The target was BCTnown, from Gammaproteobacteria.

Target sequence: MSLTKITEAKISALFNETGAFYAFSQKQLNEKKVDGVKYASLGGGLICPLSEAEKVNIGINTIYKNGIQEDIEINGIEGIIKRELFNYECFYTGEIDDCVDALESYEITQEEILAVFLKLRPTVDV

Starting nanobody, numbered sequentially along the chain: QVQLVESGGGLVQAGGSLRLSCAASGFEISSADFHWYRQAPGKEREWVAAINWKNGKTHYADSVKGRFTISRDNAKNTVYLQMNSLKPEDTAVYYCNVKIRGYGGPYFSYWGQGTQVTVSS

Predicted complex (target, then binder):
């Protein structure tokens, strides 16, 4: 069970209510924007009408904060670290930087991630 | 929508070269990690190469190290796999994969449809 899966219904509802969407290029932004509407970028590709920026920001942060807590309750800290180490292919590359970035919002430290990486590395078939 | 389209596959004799392309749309590749995988008939999909968006470091499976080079062209929004000294064992469908970081912490993972590489002996 991933953070995306835990949160997707609530994120979809928020986006439908506010007109928010992800756009990762200028072309995608141009295709999705509505003429006459001013837009804000909240970072990470998240775009919304300027008038909705506070609502989207609060809503997104609340949804992911609660989703992160649920993920921790379901999977545990070590389980989450293991999941992301495999998701970003860290055992192939030897590089954990993507996991450090992804788990910053979980307040999981680089030291914790490295410890799990080193613990699991002898058992992983690469 | 995010899309990845692989191209550049084909039939080549052993010892030859091919350059695969992974054309990305719906996002800018300068913010995303890319991986190449391959799957030969009757085998599990295997990891081949990666390029890190942040530091540009590249990584390779031992079976291709020294022969394959992953690279990117941000202006063309395209990632490449240069394959040299090809062997029959490199015959597979090659897949491009990307992970994109979204606002709030989620990562999204996308796959292309693949391109066939066939290396004749």
């Amino acid at each position: 069970m991933s953070l995306t899966k835990i949160t997707e219904a609530k994120i979809s509802a928020l986006f439908n209510e506010t007109g928010a969407f992800y756009a990762f290029s200028q072309k995608q932004l141009n295709e999705k924007k509505v003429d006459g509407v001013k837009y804000a970028s909240l970072g990470g590709g998240l775009i919304c009408p300027l008038s909705e920026a506070e609502k989207v920001n609060i809503g997104i942060n609340t949804i992911y904060k609660n989703g992160i807590q649920e993920d921790i309750e379901i999977n545990g800290i070590e389980g989450i670290i293991k999941r992301e180490l495999f998701n970003y292919e860290c055992f192939y590359t030897g590089e954990i930087d993507d996991c450090v970035d992804a788990l910053e919002s979980y307040e999981i430290t680089q030291e914790e991630i490295l410890a799990v990486f080193l613990k699991l590395r002898p058992t992983v078939d690469v | 929508q995010v899309q990845l389209v692989e191209s550049g596959g084909g039939l080549v004799q052993a010892g030859g070269s091919l350059r695969l392309s992974c054309a990305a749309s719906g996002f800018e590749i300068s913010s995303a990690d890319f991986h190449w995988y391959r799957q030969a008939p009757g085998k599990e999909r295997e990891w081949v190469a990666a390029i890190n968006w942040k530091n540009g470091k590249t990584h390779y499976a031992d079976s291709v190290k020294g022969r394959f080079t992953i690279s990117r062209d941000n202006a063309k929004n395209t990632v490449y796999l240069q394959m040299n000294s090809l062997k029959p064992e490199d015959t597979a469908v090659y897949y491009c994969n990307v992970k994109i970081r979204g606002y709030g912490g989620p990562y999204f993972s996308y796959w292309g449809q693949g391109t066939q590489v066939t290396v004749s002996s």

All structures and effects described here were predicted by modelling, and none was tested experimentally.

## Design 1: CDR3

The combination of K99G, I100Y and Y103F was predicted to be strongly deleterious relative to the starting nanobody, the initial template. In the template, Lys99 hydrogen-bonded to the backbone of target Asn87, and Ile100 rested on target Phe24. Tyr103 lay against target Leu42, Gly43, Gly44, Leu46 and Ile60 and hydrogen-bonded to Asn57. The mutant could not be placed reliably on the target, and the harm could not be traced to one mutation.

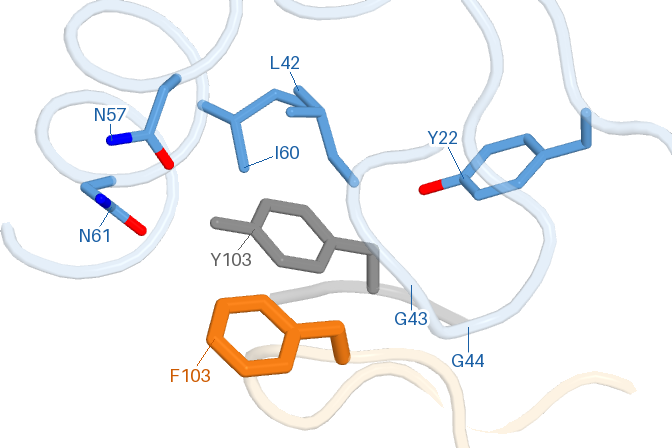
Y103F, laid onto the template's pose near target Leu42, Asn57 and Ile60, with the old side chain gray, the new one orange and target residues blue. The close-ups each come from a single predicted structure, whose polar contacts are dashed; some don't hold up in repeat predictions, and the text doesn't count them.

## Design 2: CDR1 and CDR2

Together, H35L and N55Q were expected to hurt. His35 had packed against target Glu89, and Asn55 had hydrogen-bonded to target Glu95. Leucine offers a carboxylate no polar partner and glutamine changes the amide's reach, but without a dependable model of the complex these explanations remained tentative.

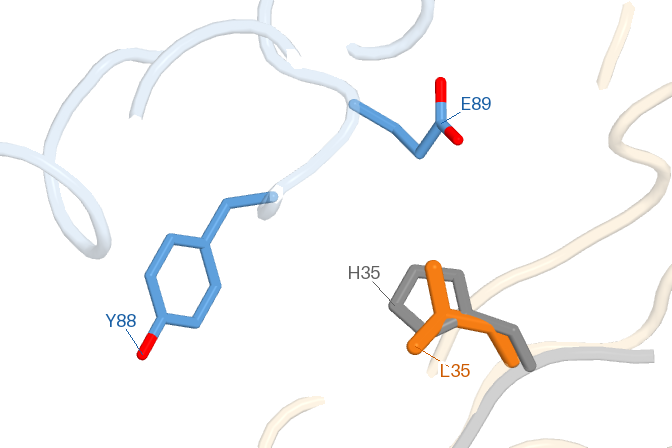
H35L beside target Tyr88 and Glu89.

## Design 3: CDR2 and CDR3

A deleterious effect was predicted for N52K, G102Y and Y107Q. Binder Asn52 and Gly102 had only grazed the target, whereas Tyr107 had leaned on target Tyr88. No clear binding mode emerged, possibly because a tyrosine at position 102 crowded or stiffened the loop.

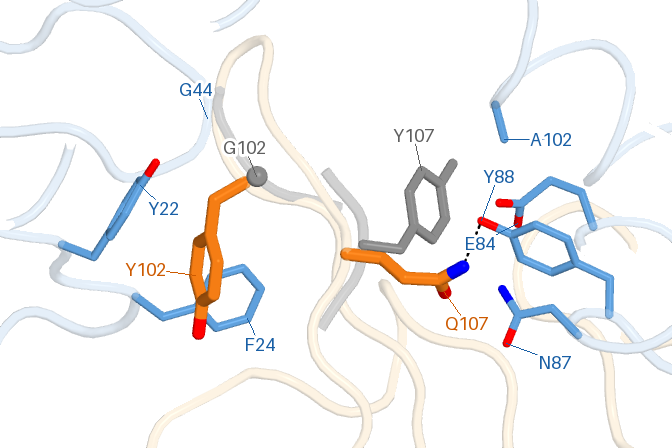
Y107Q and G102Y with target Tyr22, Phe24, Gly44 and Tyr88.

## Design 4: CDR3

The pair R101K and Y107N was predicted to be neutral, so the template was kept. Binder residue 101 traded a salt bridge with target Asp101 for a hydrogen bond to its backbone. Asn107 hydrogen-bonded to target Tyr88, which may have compensated for the lost aromatic packing.

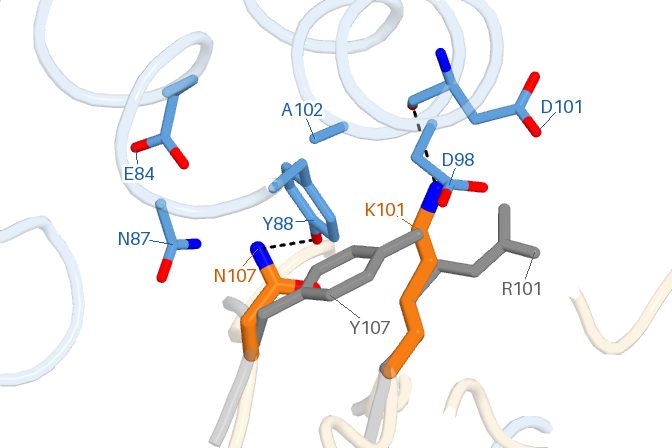
R101K and Y107N near target Tyr88, Asp98 and Asp101.

## Design 5: CDR2 and CDR3

Introducing H59I, R101T and P106Y was expected to hurt. His59 had hydrogen-bonded to target Glu95 and the backbone of Thr93, Arg101 had paired with target Asp101, and Pro106 had rested on target Tyr64. The mutant's position was uncertain, but removing polar partners from this acidic surface was a plausible cost.

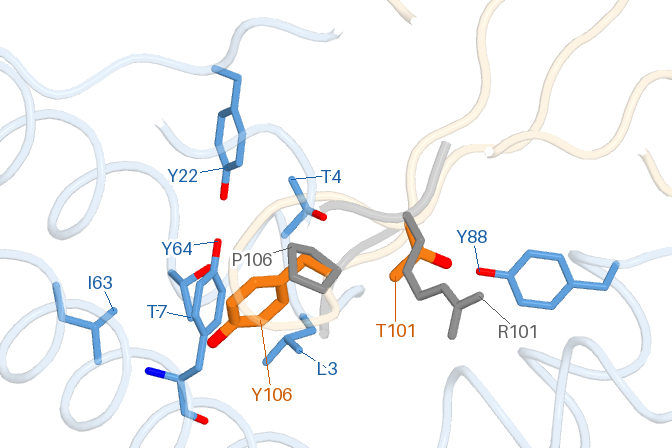
P106Y and R101T, laid onto the template's pose, with target Leu3, Tyr64 and Tyr88.

## Design 6: CDR1 and CDR3

D33P, H35F and Y103L were predicted to be neutral overall and were not retained. Pro33 removed a negative charge near target Asp98 and packed against it and Tyr88, while Phe35 met target Tyr88 and Glu89. Leu103 still reached target Leu42 and Ile60 but lost the tyrosine's hydrogen bonds, and binder Tyr107 left target Tyr88. Gains and losses may have cancelled.

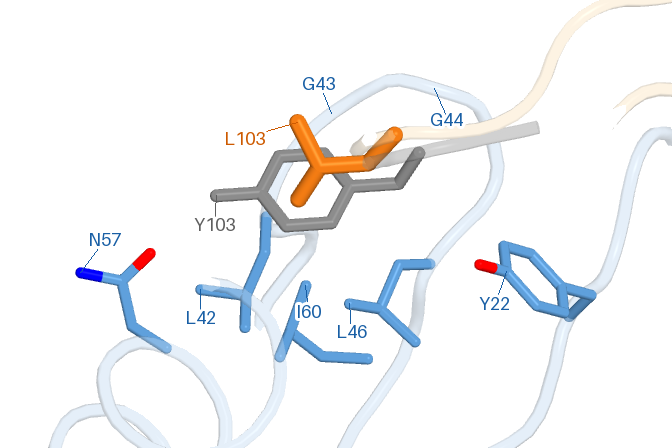
Y103L among target Leu42, Gly44, Leu46 and Ile60.

## Design 7: CDR2 and CDR3

Little change was expected from N55S with G104L, and the template stood. Ser55 lost the hydrogen bond to target Glu95, and Leu104, despite its bulk, only brushed target Ile60, Asn61 and Tyr64. The backbone bond from Tyr103 to target Tyr22 also disappeared, suggesting that neither bond was essential.

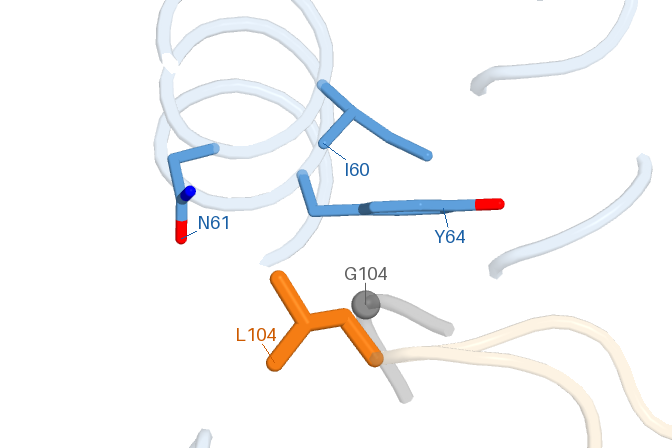
G104L near target Ile60, Asn61 and Tyr64.

## Design 8: CDR3

K99W with G104W was expected to hurt badly. Tryptophans replaced the lysine that bonded to target Asn87 and a glycine that skimmed target Ile60 and Tyr64. Either ring might have been too bulky, although no trustworthy complex was available to show this.

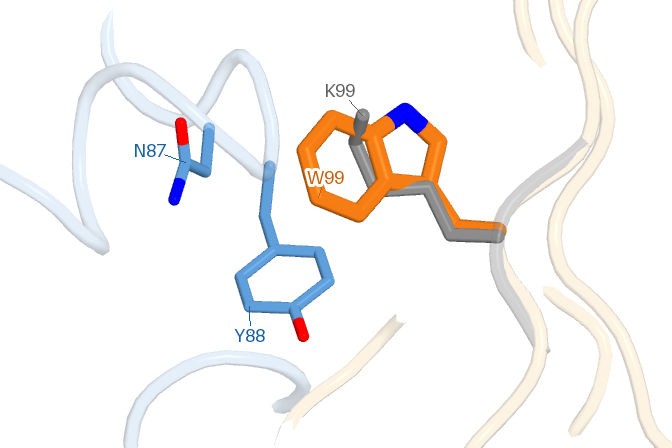
K99W, laid onto the template's pose, beside target Asn87 and Tyr88.

## Design 9: CDR3

Combining K99I and Y103F was predicted to be strongly deleterious. The mutations removed the amine and hydroxyl suited to bonding with target Asn87 and Asn57, respectively, and the new contacts could not be established. All three severe losses so far involved replacing Lys99, which implicated it without isolating its effect.

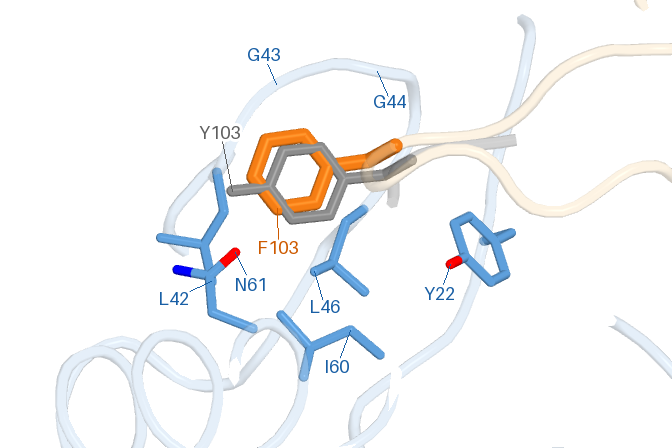
Y103F with target Tyr22, Leu42, Leu46 and Ile60.

## Design 10: CDR2 and CDR3

The prediction for N52Q with G104P was neutral, leaving the template unchanged. Gln52, like the asparagine, hardly reached target Glu95 and Asp98. Pro104 gained packing against target Ile60 and Tyr64, but in an apparent trade, Tyr103 lost its contacts with target Leu42, Leu46 and Asn57.

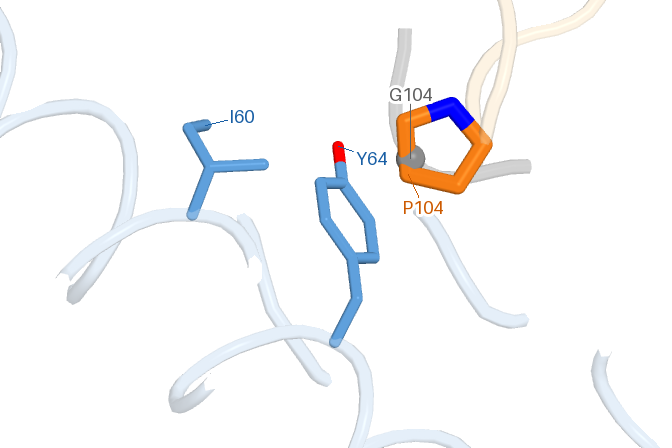
G104P beside target Ile60 and Tyr64.

## Design 11: CDR1 and CDR3

G26N and Y103M were together predicted to be beneficial, and this design became the template. Met103 gave up target Asn57 and Ile60 but kept the backbone bonds to Tyr22 and Gly44 and the packing around Leu42 and Leu46, a patch that may suit a flexible, nonpolar chain. Asn26 made only glancing contact. Elsewhere, binder Phe27 and Tyr110 gained packing with target Ser25 and Phe24, respectively, while Lys54 lost its salt bridge to target Asp101.

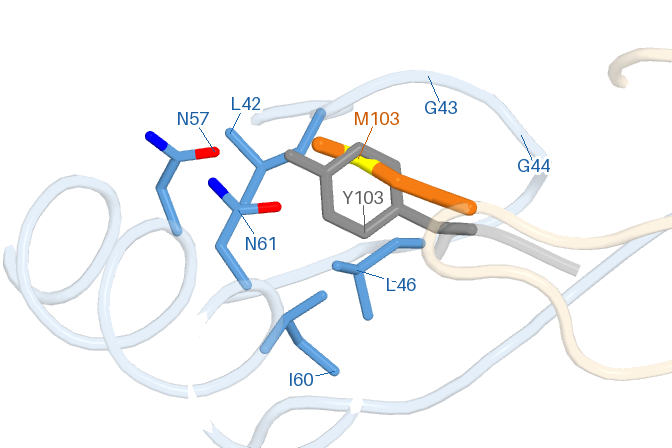
Y103M among target Leu42, Gly44, Leu46 and Asn57.

## Design 12: CDR3

R101K with F108E was expected to help greatly, and both mutations entered the template. Arg101 had by now only packed against target Asp101 and Ala102, whereas Lys101 formed a salt bridge with that aspartate. Phe108 had lain on target Tyr22 and Phe24, but Glu108 hydrogen-bonded to target Thr4.

The nanobody also shifted. Asn26 gained a hydrogen bond to target Gln28, framework Tyr37 and Trp47 settled against target Glu89, and Phe27 left target Phe24 and Ser25. The benefit may have come from this whole rearrangement, and neither mutation could be credited alone.

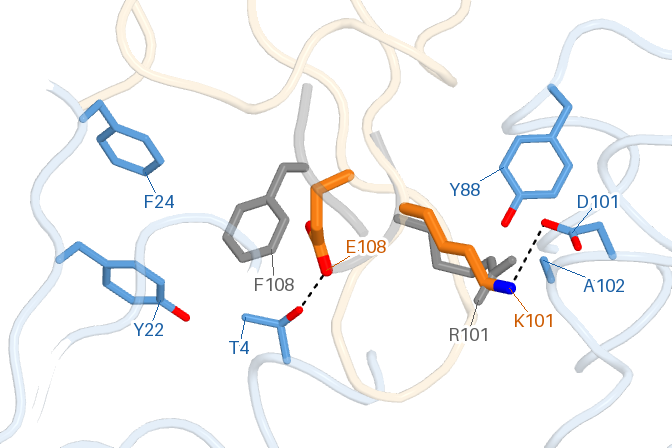
R101K and F108E with target Thr4, Tyr22, Phe24 and Asp101.

## Design 13: CDR1 and CDR3

A strongly deleterious effect was predicted for D33R with K101N. Arg33 replaced a like-charge approach to target Asp98 with salt bridges to Asp98 and Asp101. However, binder Asn101 exchanged the lysine's salt bridge for a hydrogen bond to target Tyr88, and Tyr107 lost its bond to target Asp101. These losses apparently outweighed the new charge pairs.

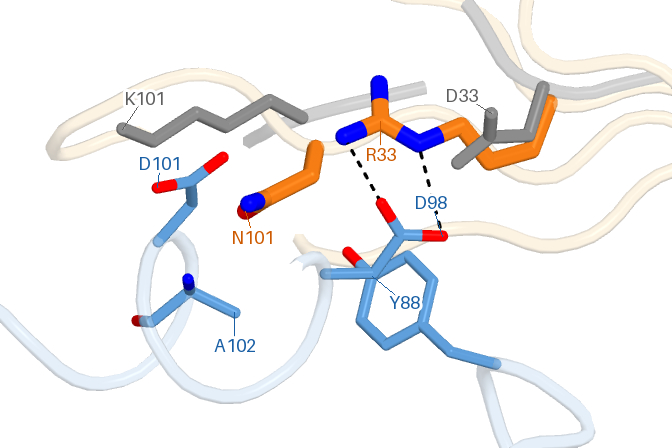
D33R and K101N near target Tyr88, Asp98 and Asp101.

## Design 14: CDR3

K101R with Y107R was expected to hurt severely. In the template, Tyr107 packed against target Tyr88 and Ala102, bonded through its backbone to Asn87 and Tyr88, and joined binder Lys101 in holding target Asp101. Disrupting this network was a likely cause, though the mutant had no reliably modelled position.

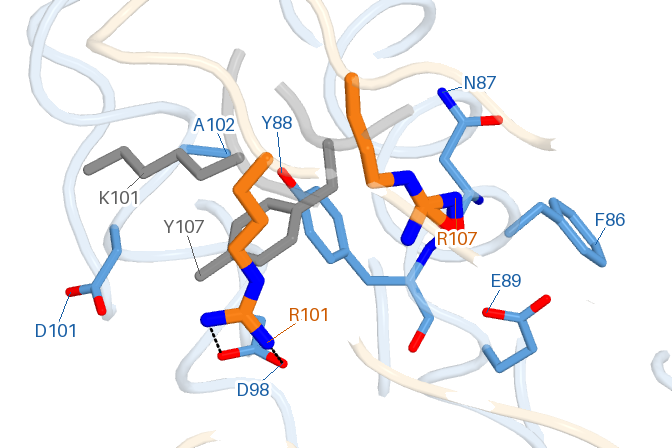
Y107R and K101R with target Asn87, Tyr88, Asp101 and Ala102.

## Design 15: CDR1 and CDR2

The set D33R, N52Q and K57R was predicted to be beneficial and was carried into the template. Arg33 again formed a salt bridge with target Asp98, while Lys101 kept its bridge to target Asp101 despite losing some packing. Arg57 preserved the lysine's salt bridge to target Glu95, and Gln52 stayed peripheral. Charge reversal at position 33 was the likeliest contributor, although it was not tested alone.

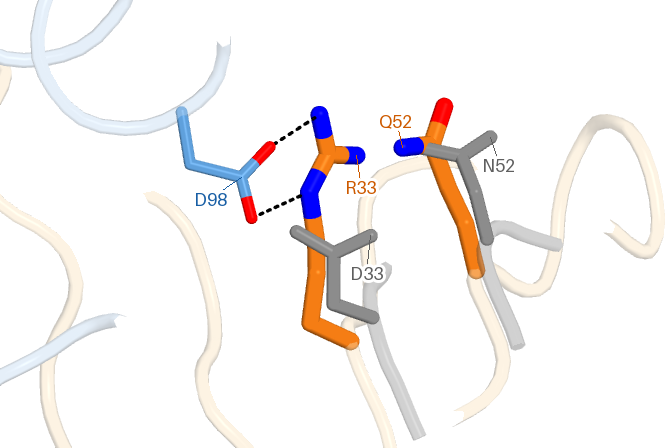
D33R and N52Q beside target Asp98.

## Design 16: CDR3

K99R, Y107F and S109F were jointly predicted to be strongly deleterious. Arg99 kept the bond to target Asn87 and gained a salt bridge to Glu89, but no longer packed against Asn87 and Tyr88, which binder Phe109 now contacted. Lacking a hydroxyl, Phe107 lost the bond to target Asp101. Framework Tyr37 and Trp47 also lost packing with target Glu89 and Thr93, respectively, so the added contacts seem to have come at the expense of the existing fit.

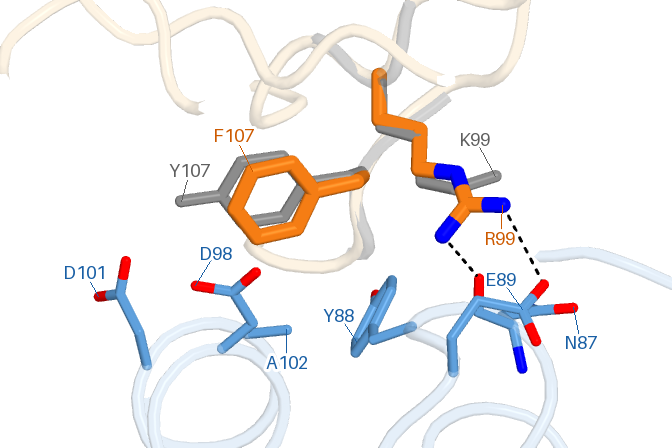
Y107F and K99R near target Asn87, Tyr88, Glu89 and Asp101.

## The resulting nanobody

Design 15 was the best overall and was predicted to be far better than the starting nanobody. It carried G26N, D33R, N52Q, K57R, R101K, Y103M and F108E.

Final sequence: QVQLVESGGGLVQAGGSLRLSCAASNFEISSARFHWYRQAPGKEREWVAAIQWKNGRTHYADSVKGRFTISRDNAKNTVYLQMNSLKPEDTAVYYCNVKIKGMGGPYESYWGQGTQVTVSS

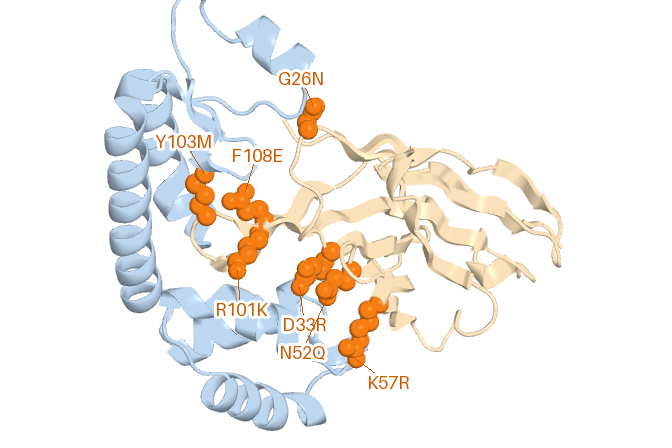
The final complex, with the target pale blue, the binder pale orange and side chains that differ from the start as orange spheres.

The predictions favored a binder that met the target's acidic surface with positive charges and hydrogen-bond donors: Arg33 at target Asp98, Lys101 at Asp101, Arg57 and His59 at Glu95, and Tyr37 at Glu89. They also favored keeping Lys99 against target Asn87, and Tyr107, with both ring and hydroxyl, between target Tyr88 and Asp101. Nonpolar side chains supplied packing, with Trp47 on target Tyr92, Met103 on Tyr22, Ile60 and Tyr64, and Pro106 on Leu3 and Tyr106. Polar Asn26 and Glu108 bonded to target Gln28 and Thr4, respectively.

The changes to avoid, judged from mutations made in combination, were replacing Lys99, removing the positive charge at binder position 101, and altering Tyr107 once it had engaged target Asp101. In the models, an extra salt bridge did not make up for disturbing these central residues.